Student: The target is a bacterial PadR N-terminal domain-containing transcription regulator.

Target sequence: MTYQLGAALTDAIVLAIIAKGDTYGYSISQEMKKVTDLKESTLYPVLRRLQNHGYLGTYDQPFQGRNRKYYYLTPEGKKQYQHFVDEWITYRAGIEEIILGGTKNGQE

Starting minibinder: SYLEREIKQMQKDGRLGLKDKYSDKVEKASKVIEAKSSDEGGNKKLIAAARKPLLAEFERDYAKFAKDNRAEVVAAHNQ

This is the structural model for those sequences.
Amino acid sequence: MTYQLGAALTDAIVLAIIAKGDTYGYSISQEMKKVTDLKESTLYPVLRRLQNHGYLGTYDQPFQGRNRKYYYLTPEGKKQYQHFVDEWITYRAGIEEIILGGTKNGQE
Amino acid sequence: SYLEREIKQMQKDGRLGLKDKYSDKVEKASKVIEAKSSDEGGNKKLIAAARKPLLAEFERDYAKFAKDNRAEVVAAHNQ
């Protein structure tokens, strides 16, 4: 994989996945694998960090004789997610202008 | 040591993720079985039978993960 995710982009994607609906760690890892090969050993520290920062809350849901931990966005997490969305629009445009600018010389 | 604590925490996190994976596979099998029949007693037997190979898969996956995780943490610490 040519491009690697940084911590900020990883955080943004994890928050975005949970913003679509409360879910659990393995489900998050499966969604992440659509865009990067993130190991589960790397994902769970990210979830713990986001929880410790107050962006994620958790609850248990009974599932097959055990409790499964679900993550949801706190109000602070929703604000942080929206901040990532706003920043992504500008960041993406800047990156695209630089990377693609060698094929679009003469445009403004 | 802090290195052993880090290894234990990462192994604990990885075990949680693998348990969720195993549970999802059992749930999928259960739904297929339940869609074919409303016989609750028979379905419980079929689900129990399906659970055994999935539990074995979980145990193999965790054993491999635990060994690989130790090597990765040690390598990252040295660099």
């Amino acid at each position: 994989m040519t491009y690697q995710l940084g911590a900020a982009l990883t955080d943004a994607i994890v928050l975005a996945i949970i913003a679509k609906g409360d879910t659990y760690g393995y489900s998050i890892s499966q969604e992440m694998k659509k865009v990067t090969d993130l190991k589960e050993s790397t994902l769970y520290p990210v979830l713990r960090r986001l929880q410790n920062h107050g962006y994620l809350g958790t609850y248990d849901q009974p599932f097959q004789g055990r409790n499964r931990k679900y993550y949801y966005l706190t109000p602070e997490g929703k604000k942080q997610y929206q901040h990532f969305v706003d920043e992504w629009i500008t960041y993406r445009a800047g990156i695209e202008e630089i990377i693609l600018g060698g094929t679009k010389n003469g445009q403004e | 040591s802090y290195l052993e604590r880090e290894i234990k925490q990462m192994q604990k996190d990885g075990r949680l993720g693998l348990k969720d994976k195993y549970s999802d596979k059992v749930e999928k099998a259960s739904k297929v079985i339940e869609a074919k029949s409303s016989d609750e007693g028979g379905n419980k037997k079929l689900i129990a039978a399906a659970r055994k190979p999935l539990l074995a898969e979980f145990e193999r996956d965790y054993a491999k993960f635990a060994k690989d995780n130790r090597a990765e943490v040690v390598a990252a610490h040295n660099q």

Tutor: Every structure and binding outcome here is predicted rather than measured.

Student: In the binder's first helix, K21 rests against target Y26. What does K21R do?

Tutor: It is a far better predicted binder and becomes the running best. R21 keeps the Y26 contact and adds a salt bridge to target E40, perhaps through its longer reach. The pose also shifts: binder E6 engages target R48 and N52, and binder M10 meets target Y44, while binder D13, D20 and S23 give up some contacts. The gain may therefore be distributed.

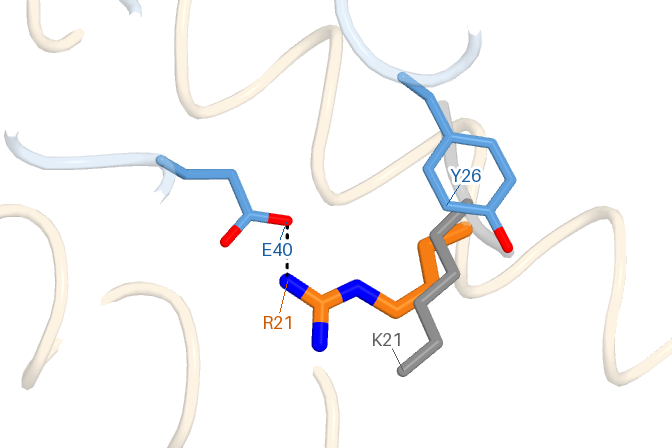
K21R beside target Y26 and E40, with the old side chain gray, the new one orange and target residues blue. Dashes in these pictures mark polar contacts in a single prediction; the text counts only contacts that most of the models share.

Student: What if R21L replaces that arginine beside Y26 and E40?

Tutor: The mutant underperforms badly in silico, with no reliable placement on the target. Leucine probably lacks the reach and charge that suit an aromatic ring next to an acid.

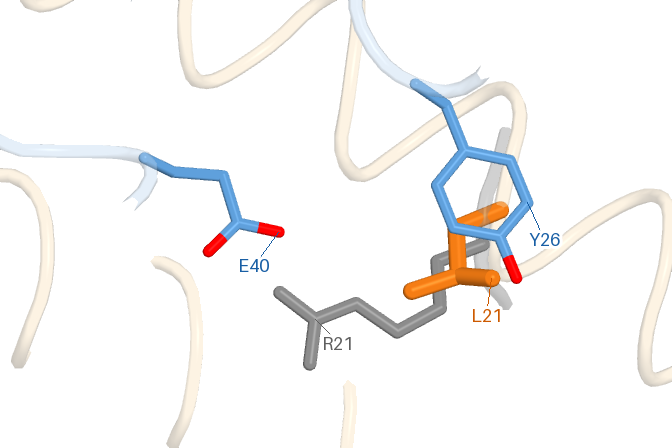
R21L overlaid on the earlier pose, with target Y26 and E40.

Student: Nearby, binder S23 grazes target Q64 and R66. How does S23V fare?

Tutor: It is a much poorer predicted binder, and no convincing complex forms. Such faint contacts don't explain this, though valine's branching near the backbone may suit the helix poorly.

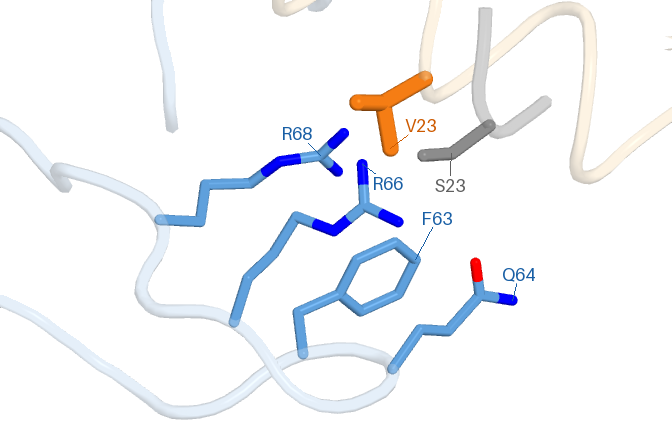
S23V with target F63, Q64, R66 and R68.

Student: In the first helix, D13 lies against target Y44 and forms a salt bridge with K69, while L16 brushes target R66, N67 and K69. What about D13G with L16M?

Tutor: Together they underperform heavily in silico, leaving the pose uncertain. Glycine removes the acid and may loosen the helix, but neither substitution is tested alone.

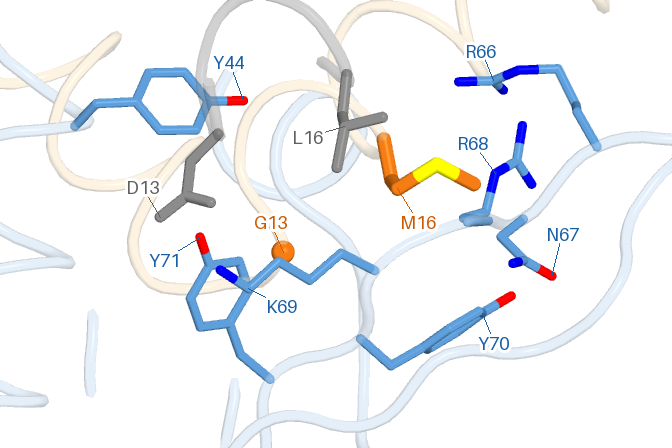
D13G and L16M overlaid on the earlier pose, near target Y44, R66, N67 and K69.

Student: Binder L18 just reaches target E40, the salt-bridge partner of R21. What happens with L18Y plus R21E?

Tutor: The result is a far poorer predicted binder with no dependable pose. Repulsion between the new glutamate and E40 is a plausible cause, although the pairing leaves tyrosine's part unclear.

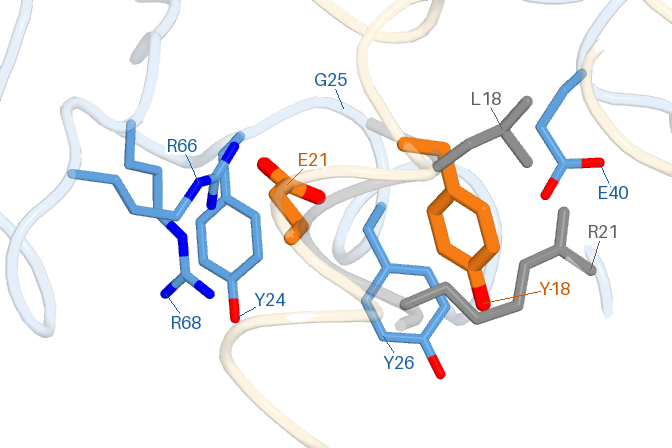
L18Y and R21E overlaid on the earlier pose, near target Y26 and E40.

Student: On the binder's second helix, F65 nestles against target E40, S41 and Y44. And F65N?

Tutor: In silico it underperforms by a wide margin and finds no clear position. Small, polar asparagine probably cannot replace the ring's broad packing surface.

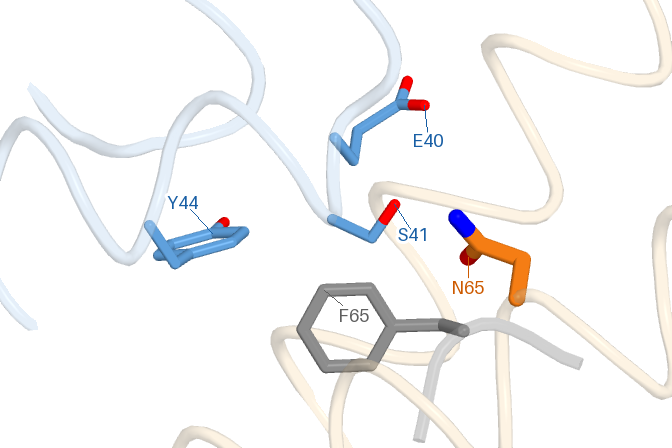
F65N with target E40, S41 and Y44.

Student: Back at binder L16, lightly touching target R66, N67 and K69, what does L16D do?

Tutor: It outperforms the running best in silico and is carried forward with K21R. D16 only grazes R66, while binder E72 gains packing and a hydrogen bond with target S41. An acid may suit these basic surroundings better than leucine, even without a salt bridge.

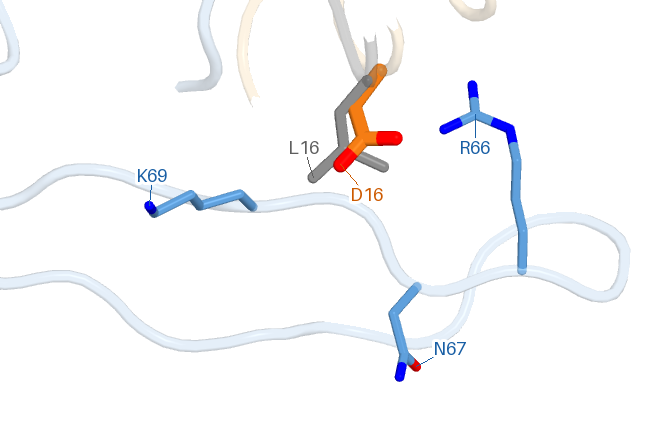
L16D with target R66, N67 and K69.

Student: One turn along, D20 sits against target Y24 and Y26 and pairs with both R66 and R68. How about D20E?

Tutor: That makes a poorer predicted binder. E20 keeps Y26 and the R68 salt bridge but loses Y24 and R66. Since the charge is unchanged, the shorter aspartate seems to fit this spot better.

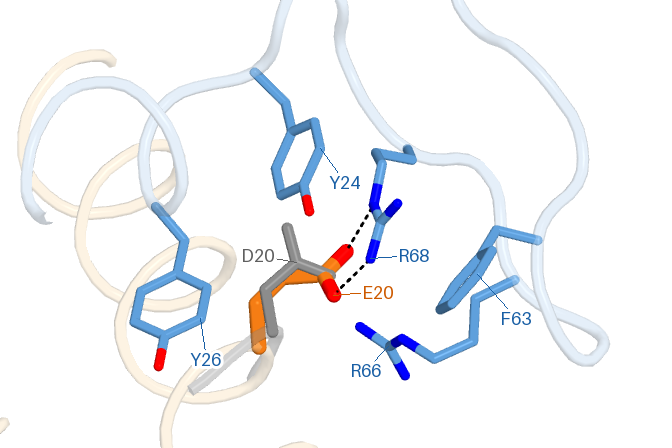
D20E with target Y24, Y26, R66 and R68.

Student: Binder S23 now just skims target R66. What comes of S23E?

Tutor: It ties with the running best in silico, so serine stays. Glutamate only brushes target Q64 and R66; a nearby arginine does not guarantee a salt bridge.

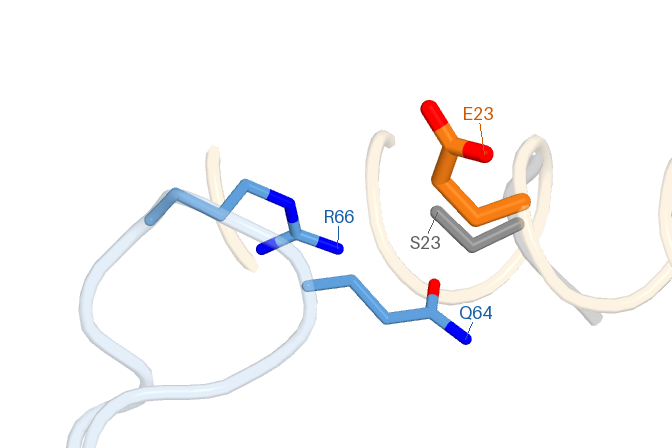
S23E with target Q64 and R66.

Student: In the second helix, F65 covers target E40, S41 and Y44, and E72 hydrogen-bonds to target S41 and T42. What about F65L with E72K?

Tutor: This mutant is a much poorer predicted binder, without a trustworthy pose. Leucine offers less packing surface, and lysine may be repelled by target K39. Either or both could be responsible.

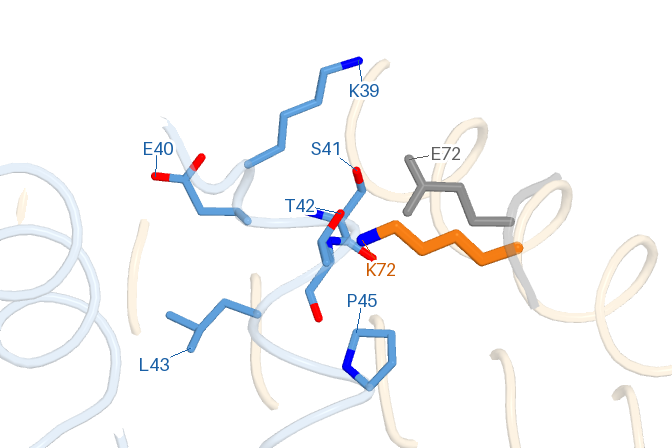
E72K overlaid on the earlier pose, near target K39, S41 and T42.

Student: Early in the first helix, E6 makes a salt bridge with target R48 and a hydrogen bond with N52. What does E6K give?

Tutor: It underperforms severely in silico, and the binder has no settled placement. Reversing the charge likely turns attraction to R48 into repulsion.

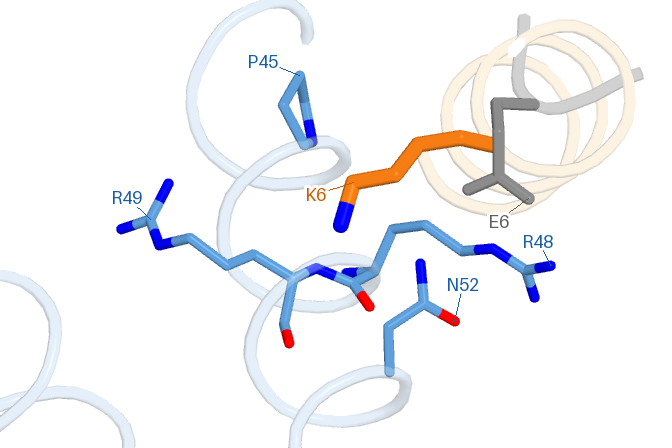
E6K overlaid on the earlier pose, near target R48 and N52.

Student: Binder G14, in the same helix, scarcely meets target Y44. And G14I?

Tutor: It is a poorer predicted binder. Isoleucine does press against Y44, but binder E6 loses its packing with target R48, as does binder D13 with target K69. The added bulk may disturb the neighboring fit.

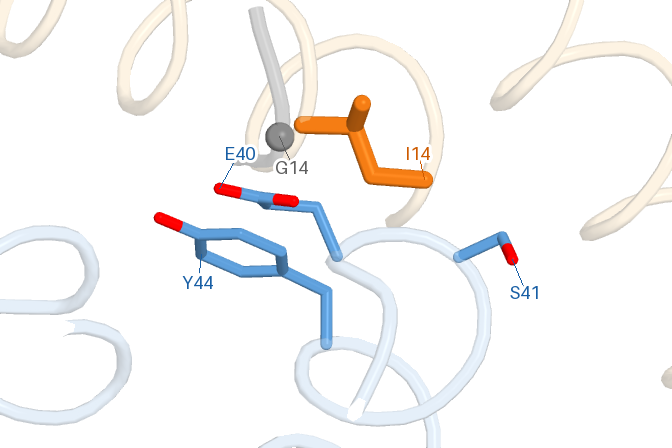
G14I with target E40, S41 and Y44.

Student: What if D13Y replaces the binder aspartate that touches target Y44 and pairs with K69?

Tutor: The mutant greatly underperforms in silico. Y13 contacts target G25, Y44 and L47, but the K69 salt bridge disappears and the pose moves. Binder S23 and D24 gain contacts, while E6, Q9 and M10 lose some around target R48 and N52. The large ring apparently costs more than it adds.

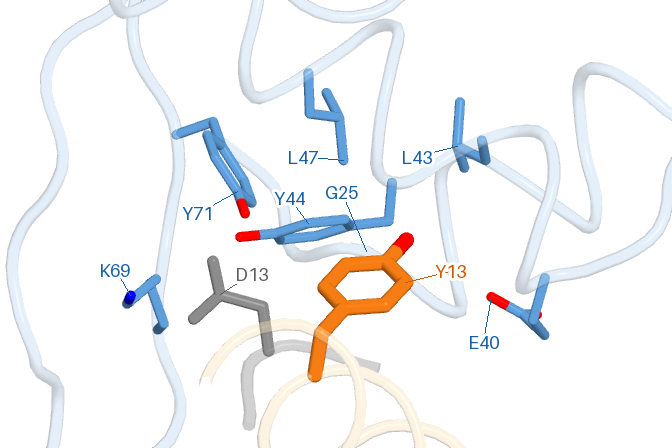
D13Y with target G25, Y44, L47 and K69.

Student: Binder L18 now leans on target E40, and N69, in the second helix, on target S41. How do L18Y and N69L fare together?

Tutor: They give a better predicted binder, and both join the running best. Y18 stays against E40, and L69 spans target S41 and P45. Broader packing may explain the gain, though neither substitution can be credited alone. Binder R21 loses its E40 salt bridge, so that link appears dispensable, and it also sheds an unfavorable closeness to target K33.

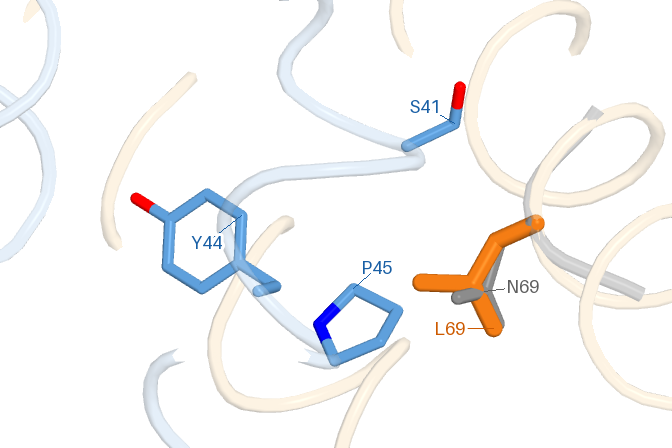
N69L with target S41, Y44 and P45.

Student: First-helix K19 lies along target R66, while second-helix V74 has no lasting target contact. What about K19Y with V74I?

Tutor: The mutant performs about the same in silico and is not kept. Y19 also lies along R66, and binder Y18 gains a hydrogen bond to target E40. I74 stays out of contact, so the interface seems little altered.

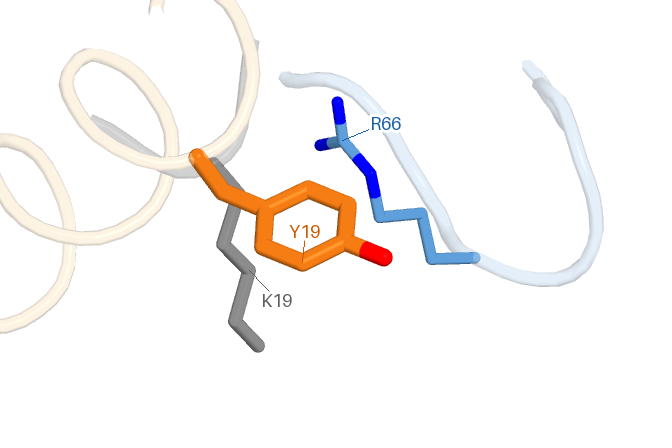
K19Y with target R66.

Student: Neither K8 nor S30 in the first helix consistently touches the target. What do K8R and S30T do?

Tutor: Predicted binding is essentially unchanged, and neither is retained. The new side chains make no stable contact either, which probably explains it.

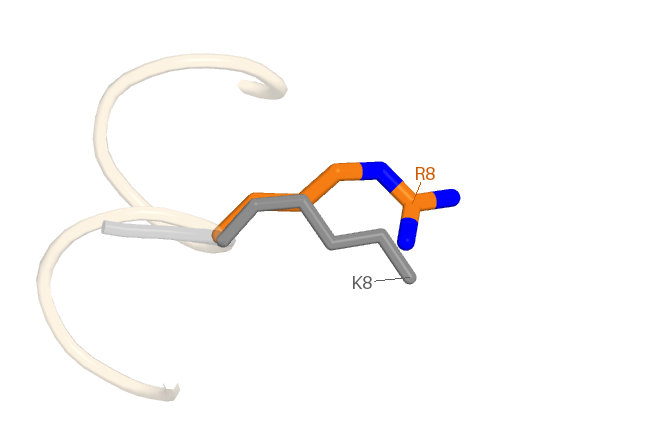
K8R, with no target residue close enough to draw.

Student: Returning to binder S23, at the fringe of target Q64 and R66, how does S23L do?

Tutor: It comes out level in silico, so serine remains. Leucine settles against R66 without evident benefit. Its tolerance suggests that valine's trouble is shape rather than hydrophobicity, although other binder residues differ between those mutants.

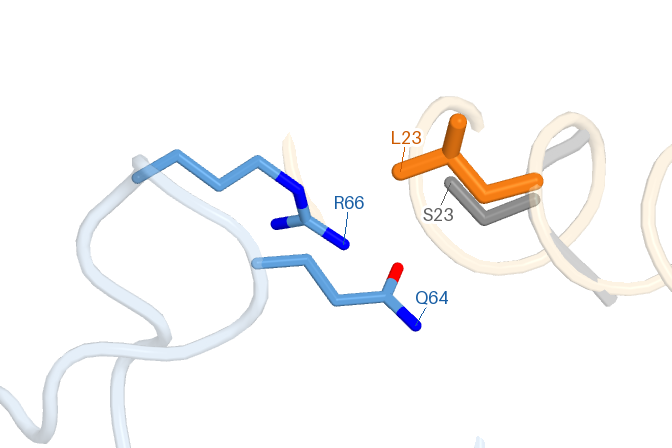
S23L with target Q64 and R66.

Student: And D13P, where the binder's aspartate still meets target Y44 and K69?

Tutor: It underperforms the running best in silico. Proline keeps Y44 but loses K69, and a new hydrogen bond from binder Y18 to target E40 does not compensate. Proline may strain the helix, but every replacement here removes the acid, suggesting that the salt bridge matters.

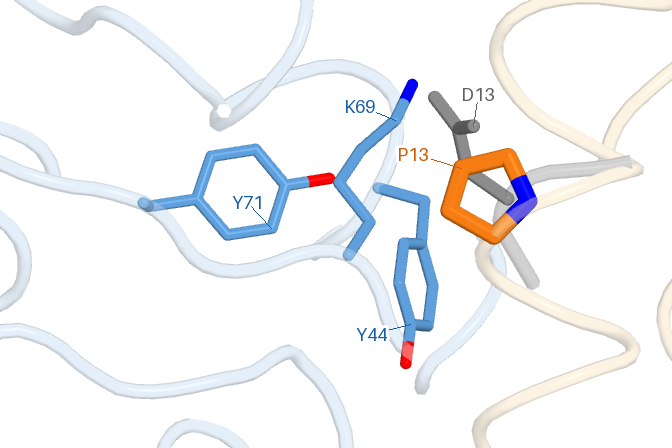
D13P with target Y44, K69 and Y71.

Student: Which design is best overall?

Tutor: The one carrying L16D, L18Y, K21R and N69L, a far better predicted binder than the start, with a confidently modelled interface.

Final sequence: SYLEREIKQMQKDGRDGYKDRYSDKVEKASKVIEAKSSDEGGNKKLIAAARKPLLAEFERDYAKFAKDLRAEVVAAHNQ

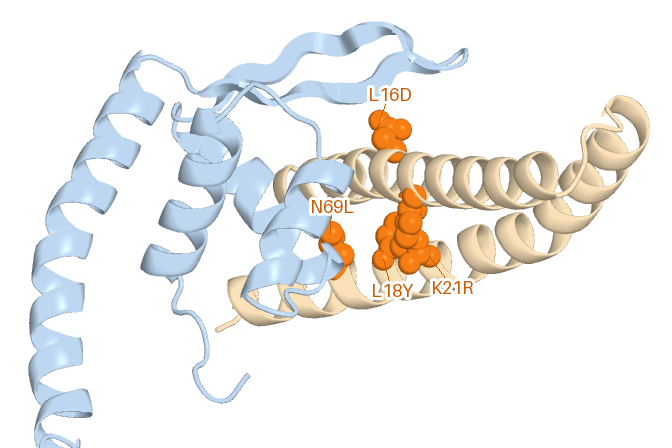
The final complex, with the target pale blue, the binder pale orange and side chains that differ from the start as orange spheres.

Student: What does this target want from a binder?

Tutor: The predictions favor first-helix acids facing the target's basic residues: E6 at R48, D13 at K69, and a short aspartate at 20 between R66 and R68, with D16 nearby. They prefer arginine at 21 against target Y26, which binder D24 also hydrogen-bonds.

For packing, the favored design sets binder M10 against target Y44, P45 and R48, and the aromatic F65 against target E40, S41 and Y44. Binder Y18 and L69 are favored as a pair, while E72 adds polar links to target K39 and S41.

The predictions argue against lysine at binder position 6, losing the acid at 13, bulk at 14, a longer acid at 20, leucine at 21, valine at 23 and a small polar residue at 65. Charge reversals at 21 and 72 also look risky, though each appears only alongside another substitution.